# Designing a nanobody against bacterial thioredoxin

The target is a bacterial thioredoxin, a small protein that reduces disulfide bonds. The site consists mostly of loops, with a tryptophan, neighboring nonpolar side chains and backbone available for hydrogen bonding.

Target sequence: MGSSHVIEVNDLNFAQEVLQTDTPVLVDFSASWCAPCKRLAPIVDEIAAETAGEVKVVKLDVDASPEAAQRFGIRGLPTVVAFQKGEPVGRHVGLTNKKTLLALLGR

Starting nanobody: QVQLQESGGGLVQAGGSLRLSCAASGISIAGEEVAWYRQTPGKQRERIAIISVSGTIRYVDSVKGRFTISRDDAKNTMYLQMNSLIPEDTAVYYCNLAVHLGLVTLYFWGRGTQVTVSS

Predicted complex (target, then binder):
Amino acid sequence: MGSSHVIEVNDLNFAQEVLQTDTPVLVDFSASWCAPCKRLAPIVDEIAAETAGEVKVVKLDVDASPEAAQRFGIRGLPTVVAFQKGEPVGRHVGLTNKKTLLALLGR
Amino acid sequence: QVQLQESGGGLVQAGGSLRLSCAASGISIAGEEVAWYRQTPGKQRERIAIISVSGTIRYVDSVKGRFTISRDDAKNTMYLQMNSLIPEDTAVYYCNLAVHLGLVTLYFWGRGTQVTVSS
């Protein structure tokens, strides 16, 4: 589970929370068994807190919600995908730092 | 192109047995983590059996003693032997391959095979 600033999404609400918004969205595709995903989680939490009100930061468990992962070709975990106006505008595969993730949104 | 394909599903009466197979192509399963998952309508997909990279085998409690995961690396295939089936085992069954690369884990699914256990 992420922080109170990270919104948990699933296949039932992915379109509503990620694709049908004008707010930039950072999606953390993750799984509970994934060790590098656990190491990325606090970095994603920091981004969510620092960008609250400007960027929506969400987390999706690919075991629980395989349809979104398949739709966007997620093959490696963790994967972070940035969305603007319903379109993917950048992605990073693997554990990384805050600077790299913010850069996906031009920040 | 990596592909995992399940077979062996179908309709079976309670108390019966089925053997699921999952053939991999485009990647070797030898030395990698393999697992079986299942999903019932309205519920999240759950991992029910795994062979870890170290060779350790684990099962969820609901299938222990009834299901056996195995692999044949020469045939690039993993298996799930399902015995003493009960209606609660009715689900779509998926095979899974995980390749751990340190900073990233690669993760591959099969398309699923339906198992239906009638009472």

Every structure and effect described here comes from computer modelling of the interface, not from measurement. Residues are numbered sequentially along each chain, without an antibody scheme. Each mutant is made from, and compared with, the best design so far, called the parent. All edits are in the binder.

Initially, the binder's CDR3 loop forms backbone-to-backbone hydrogen bonds from L103, T105 and Y107 to target L95, L77 and R75, respectively. Binder H100 rests against target W33, while framework residues Y37, Q44 and R45 meet target D63, A64 and P66.

## CDR3 along target W33 and L77

What happens when binder edits V104W and Y107K are combined?

Prediction: The mutant underperforms in silico. In the parent, V104 touches target G76, L77 and G94, and Y107 lies against target W33, V62 and L77. The mutant cannot be placed reliably, so its contacts are unknown, and this pairing does not separate the edits.

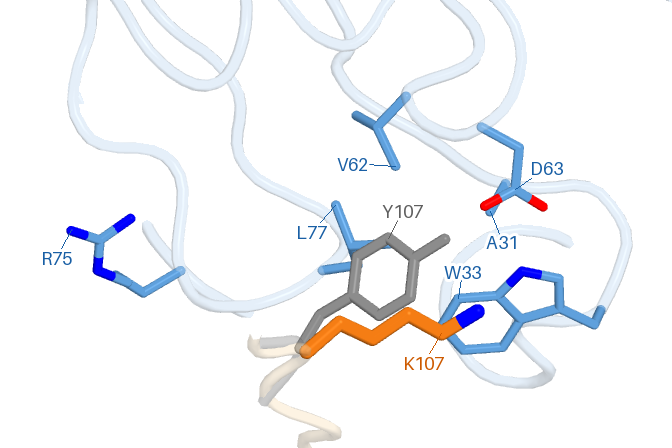
Y107K laid onto the parent's pose, with the old side chain gray, the new one orange and target residues, including W33, V62 and L77, blue. In every panel, a dashed line is a polar contact in that particular model; the text follows the consensus of the predictions, so the two can differ.

How does T105Y fare?

Prediction: The predicted effect is negative. Threonine sits against target W33 while its backbone bonds to target L77. Tyrosine may be too large for that arrangement, although there is no dependable model of the complex to confirm this.

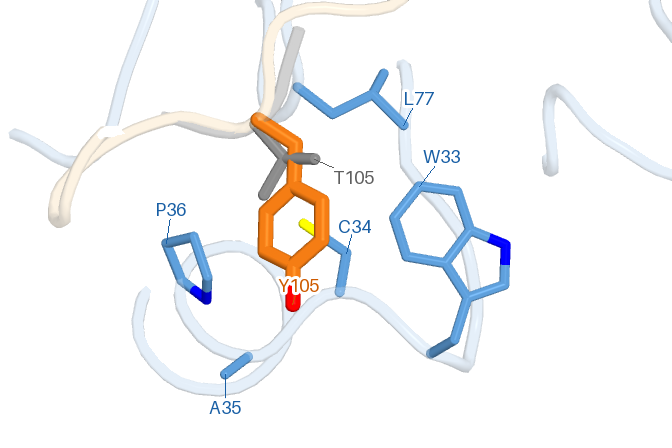
T105Y beside target W33, P36 and L77.

What about T105F?

Prediction: This is computed to be unfavorable. The threonine's defined place beside target W33 gives way to an uncertain binding mode. Phenylalanine lacks tyrosine's hydroxyl, so the bulky ring is the likelier shared problem.

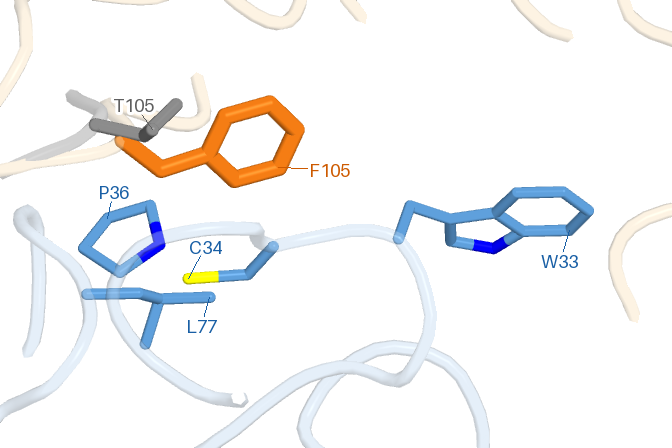
T105F beside target W33, C34, P36 and L77.

What does Y107S do?

Prediction: It brings a predicted loss, and the binder's position becomes uncertain. Serine is small and polar, so it probably cannot cover target W33, V62 and L77 as the tyrosine ring does.

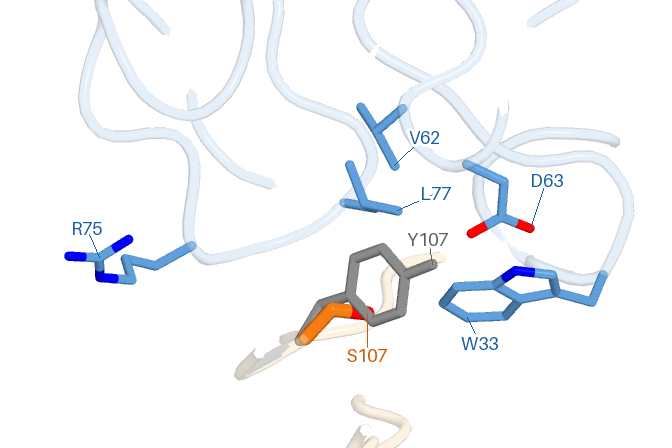
Y107S laid onto the parent's pose, near target W33, V62 and L77.

What follows from pairing T105Y with L106Q?

Prediction: The pair is predicted to be damaging. The parent's T105 contacts target W33, whereas L106 only grazes target R75 and G76. No trustworthy placement emerges for the mutant. Since T105Y alone also underperforms, little can be learned about glutamine.

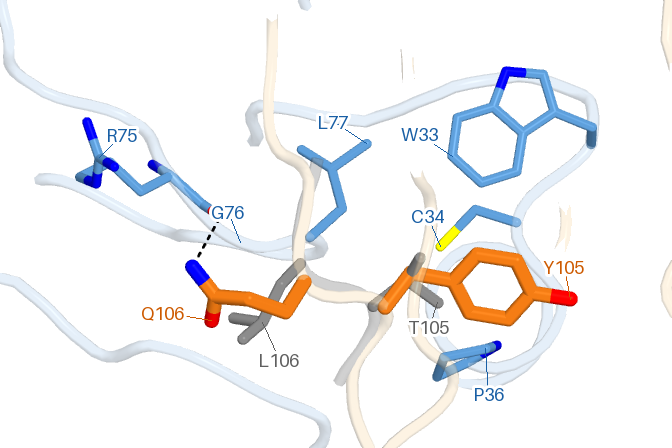
T105Y and L106Q with target W33, R75, G76 and L77.

How does V104M compare with the parent?

Prediction: It is predicted to be tolerated, with no clear change, and is not kept. Valine meets target G76, L77 and G94, while the longer methionine reaches target V93 and G94. The new contact may offset those lost.

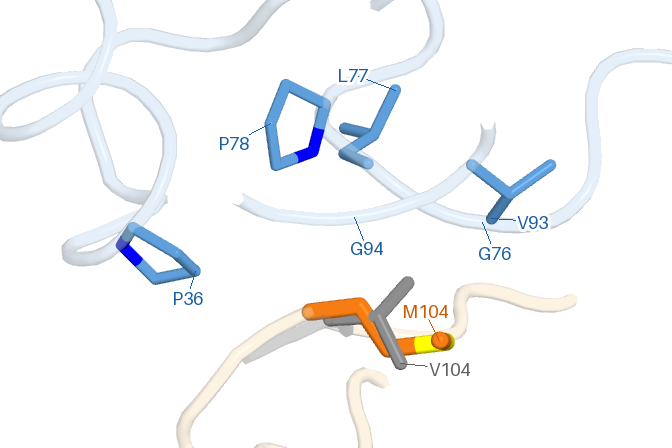
V104M among target G76, L77, V93 and G94.

What does Y107K do on its own?

Prediction: It underperforms in silico, even without V104W. Tyrosine's contacts with target W33, V62 and L77 give way to a complex that cannot be modelled with confidence. A charged lysine is probably a poor match for this nonpolar patch.

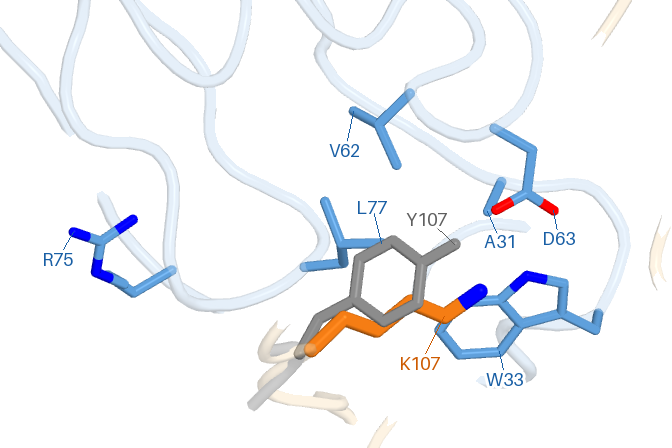
Y107K laid onto the parent's pose, near target W33, V62, D63 and L77.

And V104I?

Prediction: The computed effect is neutral, so valine stays. Isoleucine holds none of valine's contacts steadily, and binder Y107 also loses its packing against target L77. The contacts do not explain why this carries no apparent cost.

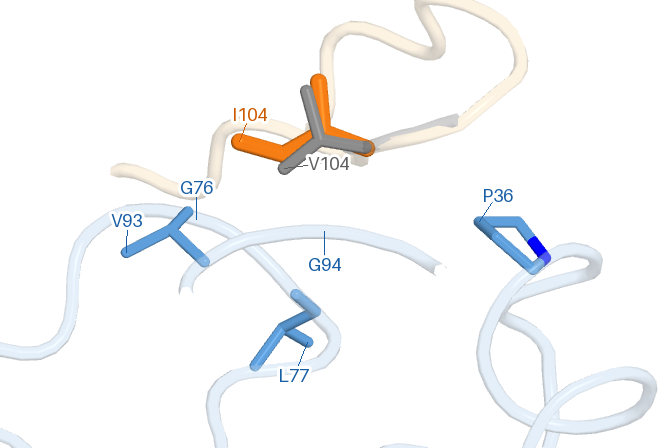
V104I among target G76, L77, V93 and G94.

How does T105V fare?

Prediction: It brings a large predicted gain and becomes the parent. Valine has nearly threonine's shape, with a methyl in place of the hydroxyl. It keeps the contact with target W33 and the backbone bond to target L77, and adds packing against target P36. Elsewhere, binder R47 takes over from H100 against target W33. Given the losses with aromatic rings, this spot appears to suit a side chain that is both compact and nonpolar.

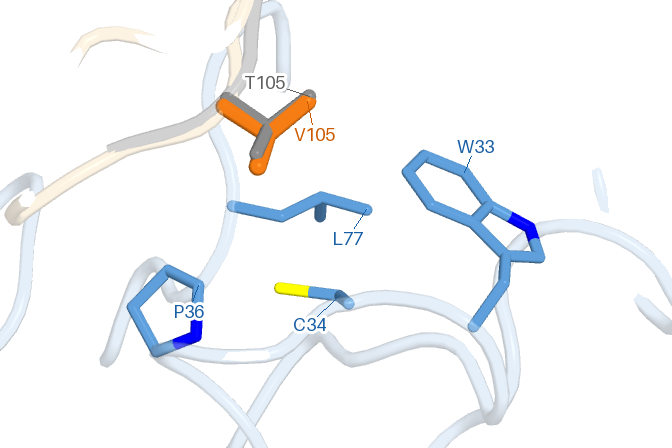
T105V beside target W33, P36 and L77.

What happens with V105S and Y107V together?

Prediction: The predicted effect is negative. Both backbone-to-backbone bonds survive, but serine gives up the contact with target P36. In this parent, Y107 touches target V62, R75 and L77 and bonds to the backbone of target I74, whereas the shorter valine meets only target W33 and R75. Binder H100 also replaces R47 against target W33. Reduced nonpolar coverage at either edited position could account for the loss.

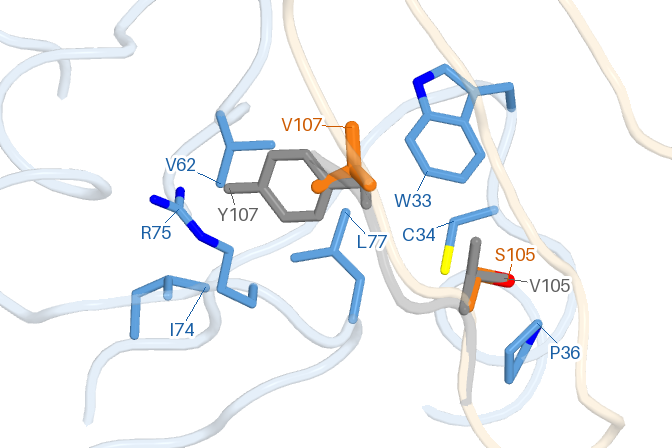
V105S and Y107V with target W33, P36, V62, I74, R75 and L77.

## CDR3 between target L95 and R75

What does L103G do?

Prediction: It is predicted to be tolerated, leaving the parent unchanged. Glycine loses leucine's packing against target L95 but preserves the backbone bond to that residue. This suggests that the side chain contributes little here.

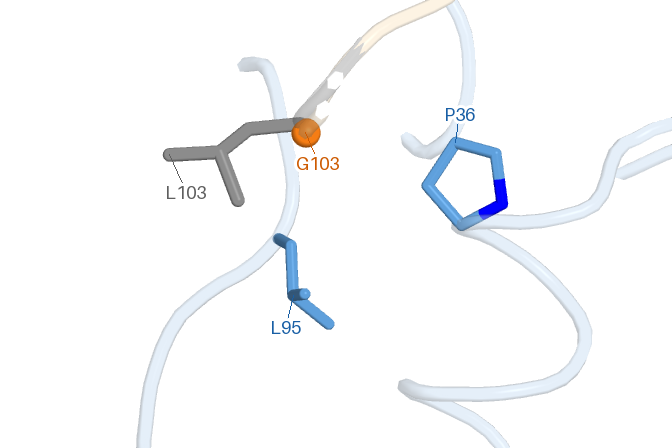
L103G near target P36 and L95.

What follows from combining E32N with L106Y?

Prediction: The mutant outperforms the parent in silico, and both edits carry forward. Binder position 32, in CDR1, has no persistent target contact before or after. At 106, leucine only brushes target R75 and G76, while tyrosine settles against both. A flat ring can lie well along an arginine and a glycine's exposed backbone, making L106Y the more plausible cause, though neither edit is tested alone.

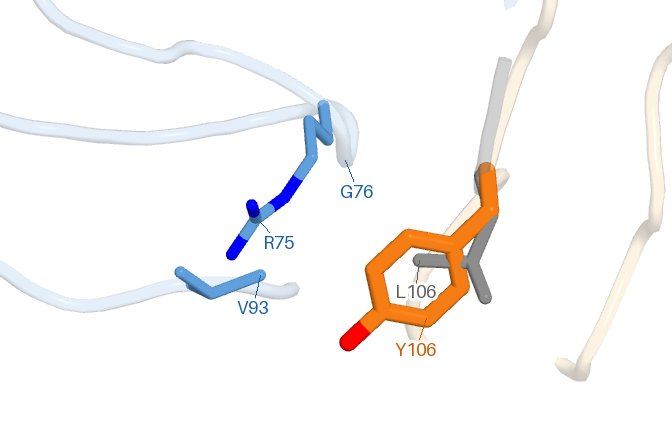
L106Y beside target R75, G76 and V93.

How does V104M fare in this parent?

Prediction: Here it is computed to be unfavorable. Methionine again trades target G76 and L77 for V93 while keeping G94. The same exchange is neutral in the starting design, so these contacts do not explain the difference. An edit's effect can depend on the sequence around it.

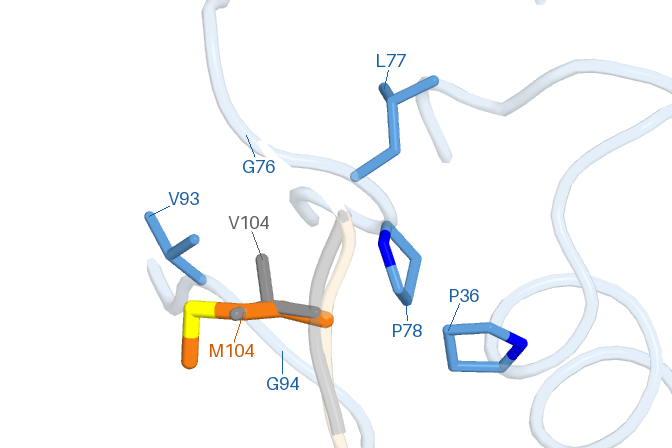
V104M with target G76, L77, V93 and G94.

What about Y107L?

Prediction: It is predicted to be advantageous and becomes the parent. Leucine keeps the packing against target W33 and L77 and the backbone bond to target R75. It gives up tyrosine's packing against target V62 and R75, along with the bond to target I74. Meanwhile, binder R45 gains hydrogen bonds to the backbone of target V62 and D63, and binder Y106 reaches target V93. Leucine may retain the nonpolar coverage that serine and lysine lack while letting the framework settle closer.

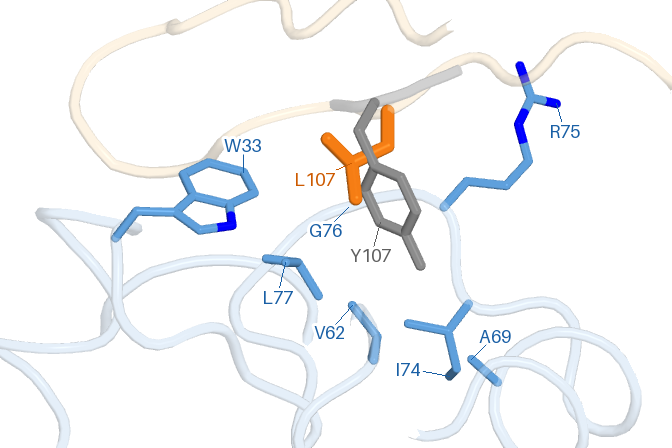
Y107L among target W33, V62, I74, R75 and L77.

What happens when L103W accompanies Y106D?

Prediction: There is no clear predicted change, and neither edit is kept. Tryptophan retains the backbone bond to target L95 but loses leucine's packing there. Aspartate exchanges tyrosine's packing against target R75, G76 and V93 for a salt bridge to R75. Charge pairing may compensate for the missing ring, although the two edits could also mask each other.

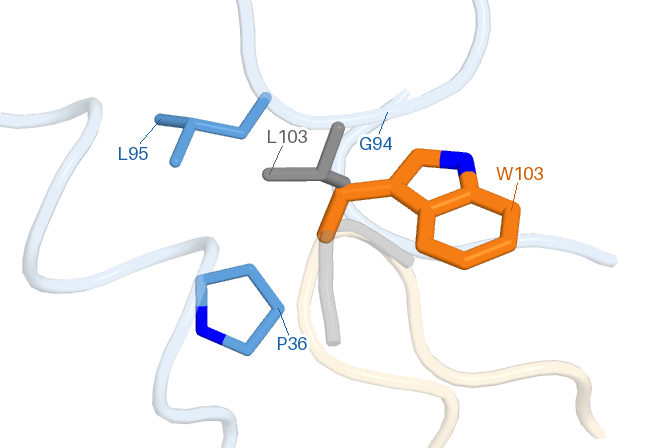
L103W near target P36, G94 and L95.

What does F108L do?

Prediction: It is predicted to be damaging. Phenylalanine makes only glancing contact with target R75, and leucine has no lasting contact at all. So small a difference hardly explains the loss, but the ring may help support the shape of CDR3.

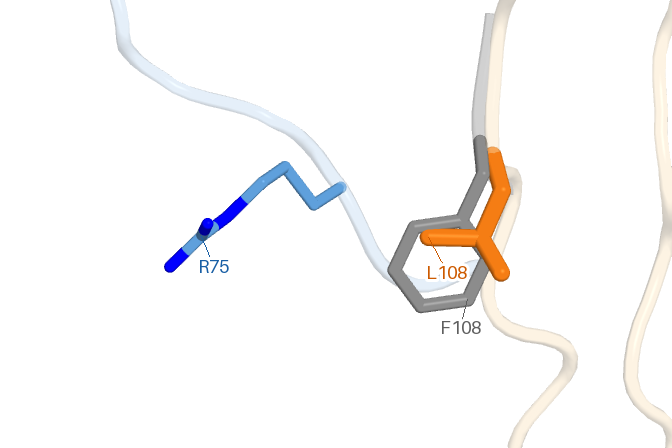
F108L near target R75.

## The whole interface

The best design carries E32N, T105V, L106Y and Y107L. It outperforms the starting nanobody in silico by a wide margin, and its interface is modelled with confidence.

Final nanobody: QVQLQESGGGLVQAGGSLRLSCAASGISIAGNEVAWYRQTPGKQRERIAIISVSGTIRYVDSVKGRFTISRDDAKNTMYLQMNSLIPEDTAVYYCNLAVHLGLVVYLFWGRGTQVTVSS

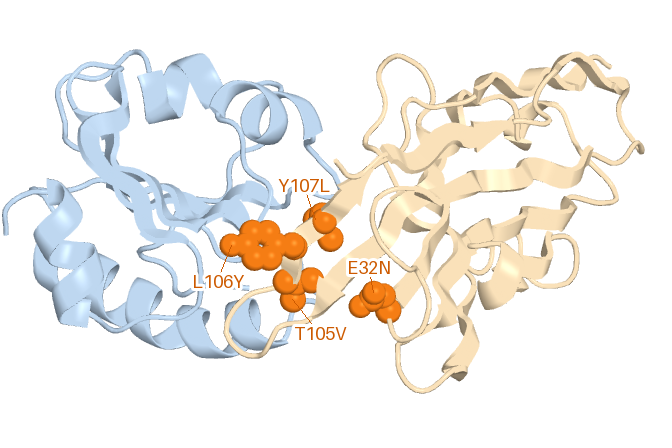
The final complex, with the target pale blue, the binder pale orange and the side chains changed by E32N, T105V, L106Y and Y107L as orange spheres.

The predictions favor a CDR3 whose backbone bonds to target L95, L77 and R75 through binder positions 103, 105 and 107. Position 105 does best with a compact nonpolar side chain, valine, against target W33 and P36. Position 107 suits a substantial hydrophobic residue against target W33 and L77, with leucine ahead of tyrosine. Tyrosine at 106 covers target R75, G76 and V93, though aspartate may be an alternative. Nothing tried improves on valine at 104, while the side chain at 103 appears permissive.

Around this core, binder H100 and R47 rest against target W33, and framework residues Y37, Q44 and R45 engage target V62, D63, A64 and P66. The predictions argue against aromatic rings at 105, serine or lysine at 107, methionine at 104 once its neighbors are edited, and leucine in place of F108.